# Editing a minibinder against a Nostoc discoidin domain-containing protein

The target is a discoidin domain-containing protein from an unclassified Nostoc.

Target sequence: MPQIKDIAITKTVAGNDDLLIMQNPETGETYNITGANFLKGASSSTTTPPVQPTSNKLTGVAFGTSPAYTSGREYDKAFDGNTSTIFDFMYPSGGYCGIDLGPSNAKKLTKVRVYPRQDAGVQTRTTGAKIQGSNTAQDSGYVDLFTFPSTPDINTWYEGTITTSTAYRYLRYYGADNTYCNVSEVEFYGT

Starting binder: MKKLSKKARKELPSLLDEAIQEGLGGIIEEFLEEAEEAEEEDLMRLASEFVGKIWEKNPDLGKKLQKFMMKNMKKMEEVAEAIEEFMNH

Modelled complex:
Amino acid sequence: MPQIKDIAITKTVAGNDDLLIMQNPETGETYNITGANFLKGASSSTTTPPVQPTSNKLTGVAFGTSPAYTSGREYDKAFDGNTSTIFDFMYPSGGYCGIDLGPSNAKKLTKVRVYPRQDAGVQTRTTGAKIQGSNTAQDSGYVDLFTFPSTPDINTWYEGTITTSTAYRYLRYYGADNTYCNVSEVEFYGT
Amino acid sequence: MKKLSKKARKELPSLLDEAIQEGLGGIIEEFLEEAEEAEEEDLMRLASEFVGKIWEKNPDLGKKLQKFMMKNMKKMEEVAEAIEEFMNH
Repeated sequence: MPQIKDIAITKTVAGNDDLLIMQNPETGETYNITGANFLKGASSSTTTPPVQPTSNKLTGVAFGTSPAYTSGREYDKAFDGNTSTIFDFMYPSGGYCGIDLGPSNAKKLTKVRVYPRQDAGVQTRTTGAKIQGSNTAQDSGYVDLFTFPSTPDINTWYEGTITTSTAYRYLRYYGADNTYCNVSEVEFYGT
Repeated sequence: MKKLSKKARKELPSLLDEAIQEGLGGIIEEFLEEAEEAEEEDLMRLASEFVGKIWEKNPDLGKKLQKFMMKNMKKMEEVAEAIEEFMNH
């Protein structure tokens, strides 16, 4: 595949439907964007779009309850980007999985996405799960930020919107009773 | 061979007595019946189910029992034996 630097044709002004190829100089990854969408990013500093703060996916060091019900289903499977793997806590209740954002790196949670366990009839185990934040420890000091309503559909993400005035270092998914904290993926977004 | 610690031998009867006082003795008996026929590798699953049934009826007691089981997870045969001894007198 040609690198961006090898493209011989140049335009002086991008059309709205033209594709631009962008490359991350640190990773070498390439992507495309329309001229219209590129300009939306470039023009945001002086004109306020509808008031929706941009939230970033948060990353951190995974933690959670142990042991797993079966080897290969530990809490880190909720954060591995693979909806085919699950966290499956050994006990039906009291399980959780989360991320530690690191010291001095607390963030205000704004959105959470979860992908339920997809085995027949088990996707409802996300129902009633709580999203919690703490500044104390991985296992204490948590406040409830969001509770999932019914999750009846398979093969889909469920999202929760959170408004909080407090930044948290520890963010976790706390499983509802009798669910073994089953979840395939959890994604936290914030500022 | 593998004996429960002195602390575990004090904690377990207290938890079982509380469960019986709360009317949950049948759940203990169900666990013992299943554990008698089980291989050692199945005891963790059975203990998890036992804890879950207690938790469903009494969450505070379930939490205490779960903590006990997690502390003693490598001695589950001894735990099952101790429960049987408690229930038989």

Nothing here has been tested at the bench: all structures and effects on binding are computed.

## The outer helices and helix 3

Problem: Binder D17 in helix 1 and A82 in helix 5 make no steady target contact. What does D17->E/A82->I do?

Solution: The variant scores below the starting design and is dropped. Neither new residue engages the target, so contacts do not explain the loss.

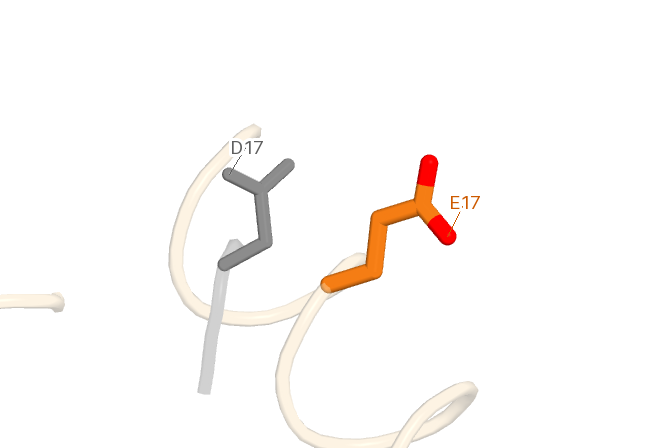
D17->E, with no target residue near enough to draw; close-ups show old side chains in gray, new ones in orange and target residues in blue. Only one of the repeated predictions is pictured each time, with dashes for its possible hydrogen bonds; the description keeps to bonds found in a majority of the models.

Problem: In helix 3, binder V51 rests against target Y91, and W55 against target S93 and G94. How does V51->L/W55->I fare?

Solution: It is a far poorer predicted binder, with no reliable placement on the target. Isoleucine lacks tryptophan's broad ring and leucine needs more room than valine, so either could spoil the fit.

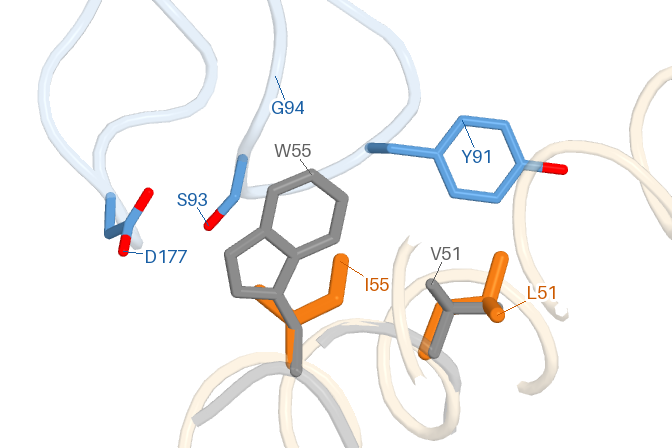
V51->L/W55->I laid onto the earlier pose, near target Y91, S93, G94 and D177.

## Around the target's tyrosines

Problem: Binder E49 in helix 3 has no lasting contact, while M73, in a loop, leans on target P67. What comes of E49->D/M73->Q?

Solution: This variant scores far above the start and becomes the best design so far. D49 sits against target Y69 and hydrogen-bonds to it, while Q73 hydrogen-bonds to target Y91. Both polar groups plausibly suit a tyrosine hydroxyl, though the credit cannot be divided.

Neighbors adjust too. Binder R45 gains a hydrogen bond to the target's Y69 backbone and contact with M90, and the backbone of binder S48 bonds to target Y180. Binder V51 leaves target Y91, and W55 leaves target G94.

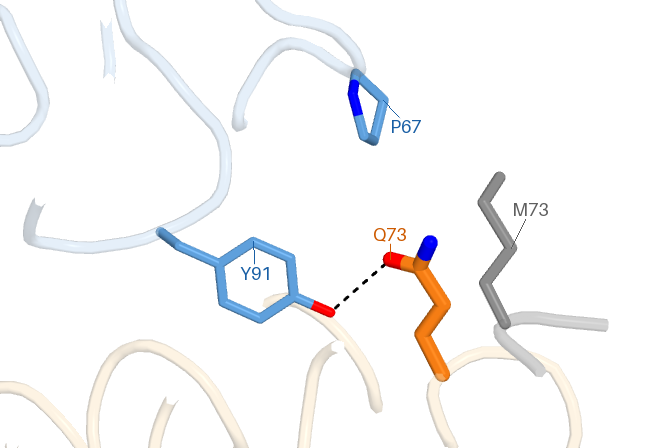
M73->Q with target P67 and Y91.

Problem: In helix 4, binder M69 grazes target Y91 and M70 lies against it. Does M69->F/M70->Q help or hurt?

Solution: It is expected to hurt, so both methionines stay. F69 still only brushes target Y91, and Q70 keeps its contact. A polar amide may cover that ring less well than methionine, but the contacts show no clear cause.

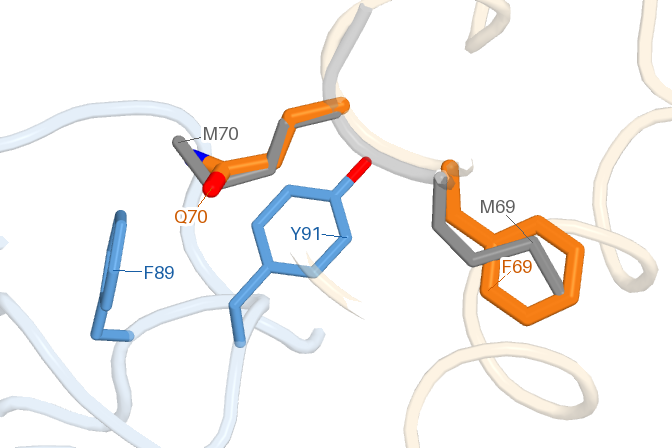
M69->F/M70->Q beside target F89 and Y91.

Problem: Binder V51 now rests on target P92, and E56, also in helix 3, just reaches target N178. What about V51->A/E56->L?

Solution: The pair scores far below the best design so far, and no convincing complex emerges. Alanine may leave a gap over the proline, while leucine puts a greasy group beside a polar asparagine.

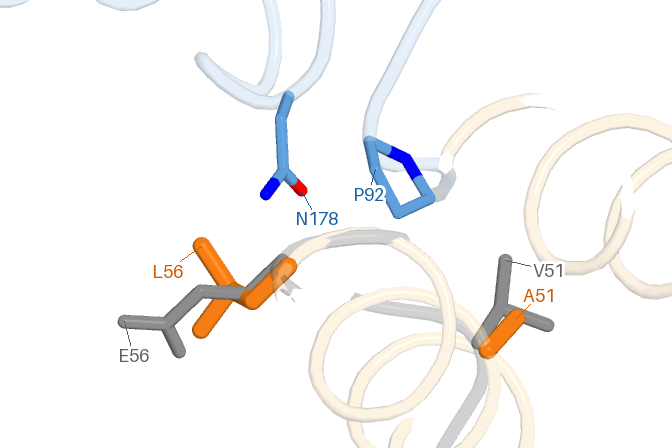
V51->A/E56->L laid onto the earlier pose, near target P92 and N178.

## The target's loop backbone

Problem: Binder R45 bonds to the backbone of target Y69 and lies against Y69 and M90. Binder Q66, in helix 4, touches target Y91 and bonds to the S93 backbone. Where does R45->E/Q66->V lead?

Solution: It is expected to hurt badly, and the binder's position becomes uncertain. Glutamate is shorter than arginine and opposite in charge, and valine's side chain cannot hydrogen-bond, so both links to the target backbone are probably lost.

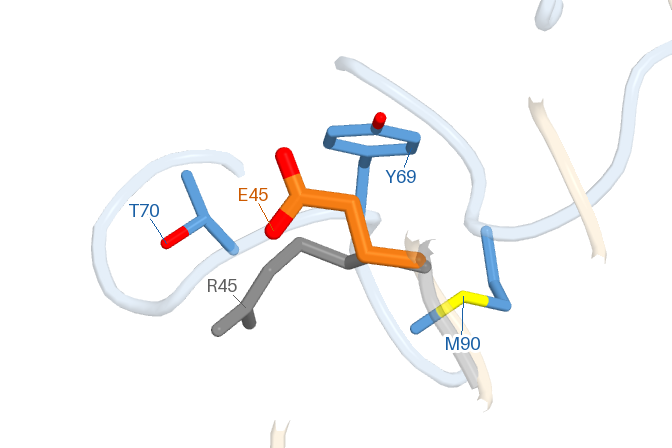
R45->E laid onto the earlier pose, near target Y69, T70 and M90.

Problem: Binder D49 hydrogen-bonds to target Y69, and Q66 spans target Y91 and S93. How does D49->R/Q66->D compare?

Solution: It is a much poorer predicted binder, without a dependable pose. Arginine replaces a compact acceptor with a long, positive donor, and aspartate may be too short to reach the S93 backbone.

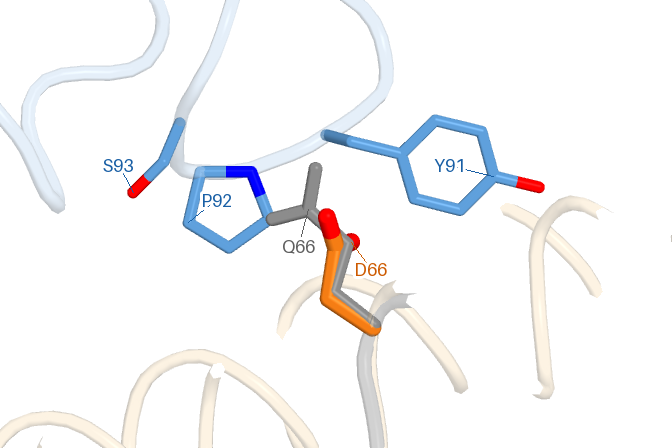
Q66->D laid onto the earlier pose, near target Y91, P92 and S93.

Problem: Binder W55 now covers target S93, D177 and N178, and Q73 bonds to target Y91. What follows from W55->H/Q73->F?

Solution: The variant scores below the best design so far. H55 keeps target D177 and N178 but loses S93, and F73 only skims target Y91. Binder K63 gains a salt bridge to target D177, which apparently cannot offset the smaller ring and missing hydrogen bond.

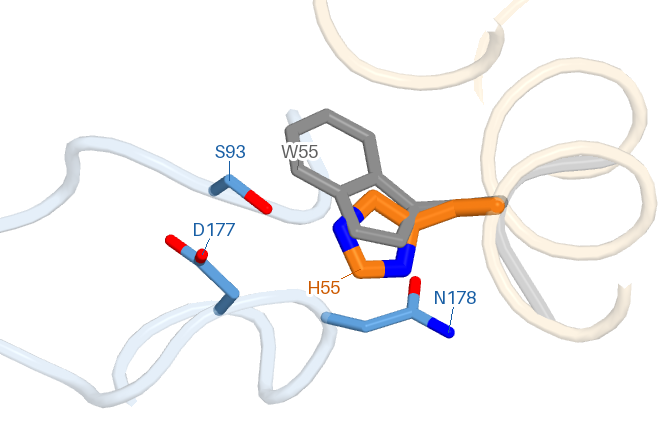
W55->H with target S93, D177 and N178.

## The patch at target M90, and the periphery

Problem: Binder M44, in helix 3, sits against target M90, while E56 grazes target N178. What is the effect of M44->F/E56->A?

Solution: It scores far lower, and the binder shifts. F44 still meets target M90, but A56 holds no contact. Binder R45 loses the target's Y69 backbone and M90, and S48 loses its bond to target Y180. Binder V51, W55 and Q66 pick up target Y91, G94 and F89, respectively. The rigid phenyl ring may push the helix out of position, though the edit at 56 could contribute.

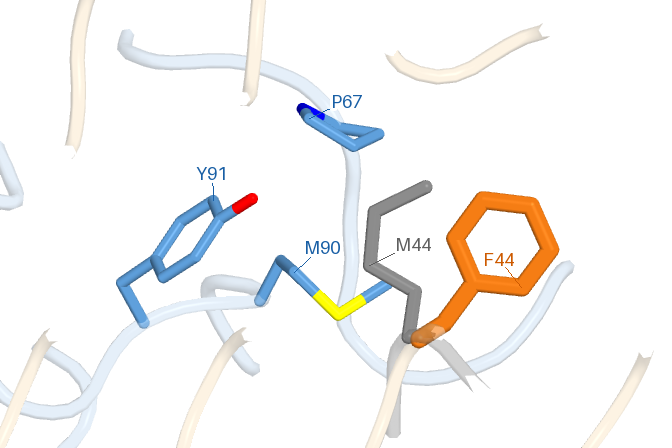
M44->F with target P67, M90 and Y91.

Problem: Binder A8, in helix 1, has no steady contact, and M44 touches target M90. What does A8->D/M44->L bring?

Solution: It is a better predicted binder and becomes the best design so far, with D49 and Q73 retained. L44 touches both target M90 and Y91, while D8 stays off the interface. Leucine's forked tip plausibly fits this hydrophobic patch well, although neither edit is tried alone.

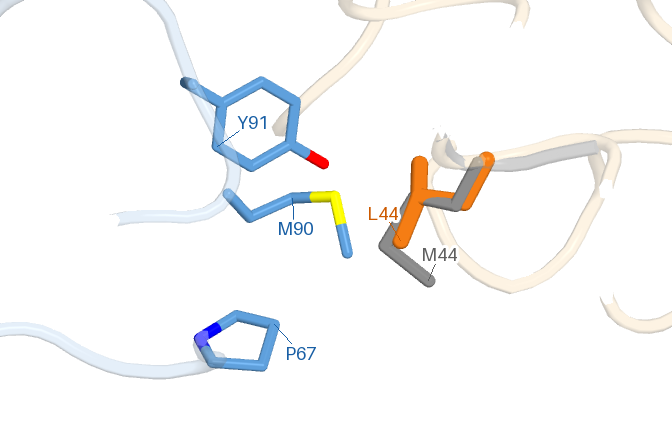
M44->L with target P67, M90 and Y91.

Problem: Neither binder E22 in helix 1 nor N58 in a loop holds on to the target. Does E22->Q/N58->S matter?

Solution: It scores about level with the best design so far and is not kept. Both replacements are polar and remain out of steady contact, which probably explains the lack of change.

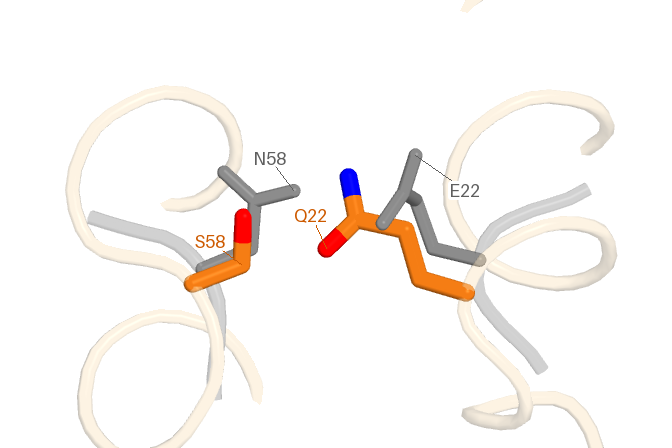
E22->Q/N58->S, with no target residue close enough to draw.

## The center of helix 3 and its neighbors

Problem: Binder D49 bonds to target Y69, while Q66 touches target Y91 and bonds to the S93 backbone. How does D49->H/Q66->S do?

Solution: It is expected to hurt greatly, leaving no trustworthy pose. Both replacements can form hydrogen bonds, but histidine differs from aspartate in shape and charge, and serine lacks glutamine's reach. Polarity alone seems insufficient.

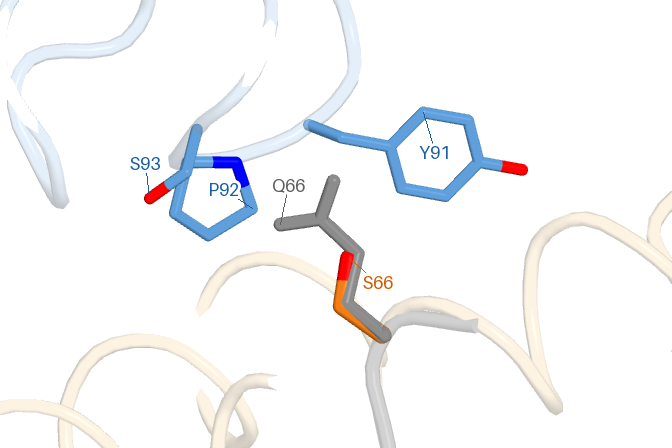
Q66->S laid onto the earlier pose, near target Y91, P92 and S93.

Problem: Binder L44 contacts target M90 and Y91, and D49 pairs with target Y69. What happens with L44->V/D49->K?

Solution: The variant scores far below the best design so far. V44 reaches only target M90, and K49 gives up target Y69 and merely brushes Y180. Binder S48 moves its packing from target M90 to Y91. Valine is probably too short, and lysine cannot accept a hydrogen bond as aspartate does.

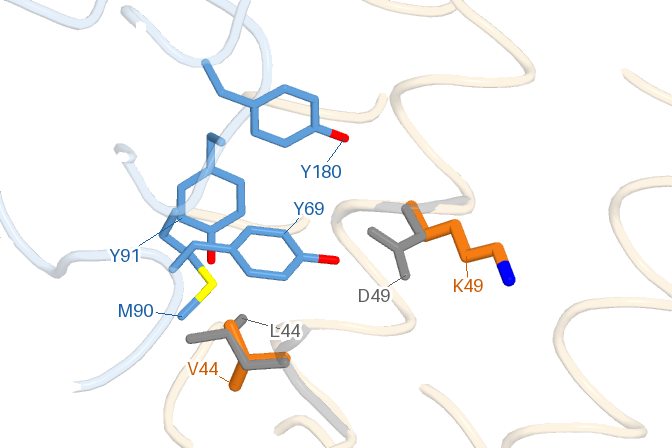
L44->V/D49->K with target Y69, M90, Y91 and Y180.

Problem: Binder S48 nestles against target M90 and bonds to its backbone, while its own backbone bonds to target Y180. Binder M70 lies on target Y91. What does S48->L/M70->W yield?

Solution: It is a far poorer predicted binder and finds no settled position. Leucine removes serine's hydroxyl, and both edits add bulk where space is likely tight.

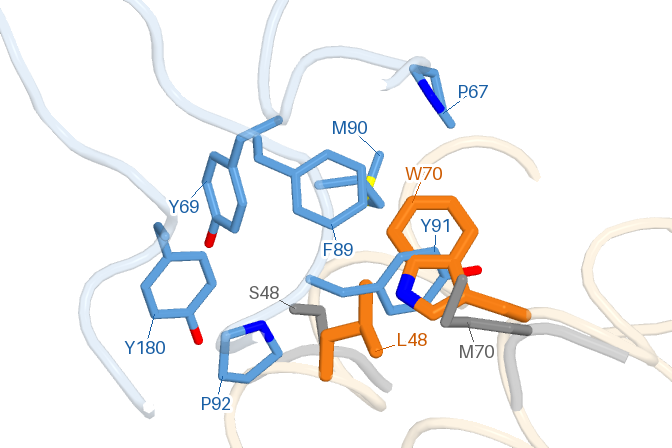
S48->L/M70->W laid onto the earlier pose, among target residues including Y69, M90, Y91 and Y180.

Problem: Binder S48 links target M90 and Y180, and Q73 bonds to target Y91. How does the all-polar swap S48->N/Q73->S turn out?

Solution: It scores far lower, with no credible docking. Asparagine may be too large for position 48, and serine too short to reach the tyrosine from 73.

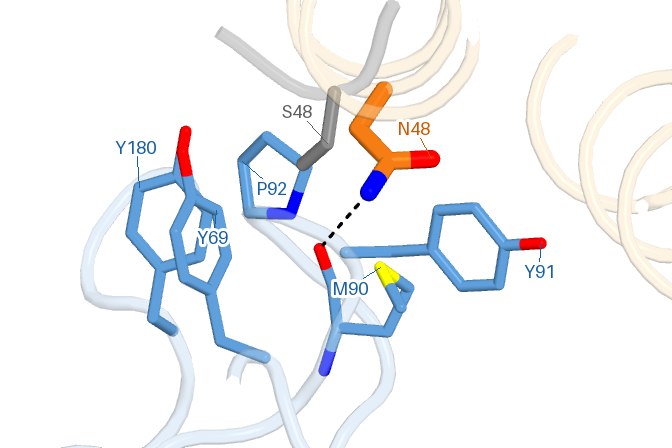
S48->N near target Y69, M90, Y91, P92 and Y180.

## What this target wants

The best design overall carries A8->D/M44->L/E49->D/M73->Q. It is a far better predicted binder than the start, with a confidently modelled interface.

Final binder: MKKLSKKDRKELPSLLDEAIQEGLGGIIEEFLEEAEEAEEEDLLRLASDFVGKIWEKNPDLGKKLQKFMMKNQKKMEEVAEAIEEFMNH

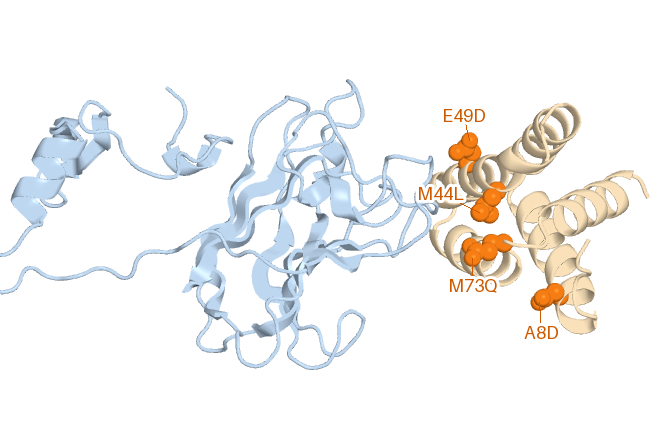
The final complex, with the target pale blue, the binder pale orange and the changed side chains as orange spheres.

The predictions favor helix 3 lying across the target's loops, supported by helix 4 and the loop at 73. Because the edits come in pairs, each position's preference is an inference.

For packing, they favor binder leucine at 44 against target M90 and Y91, valine at 51 on target P92, methionine at 70 on target Y91, and tryptophan at 55 across target S93, D177 and N178.

For hydrogen bonds, they favor side chains of matching reach. Binder R45, S48 and Q66 meet the target backbone at Y69, M90 and S93, while binder D49 and Q73 engage target Y69 and Y91. The backbones of binder S48 and G52 add bonds to target Y180 and N178.

The predictions argue against enlarging 48, shortening 66, placing basic residues at 49, reversing the charge at 45, shrinking the ring at 55, or using phenylalanine or valine at 44.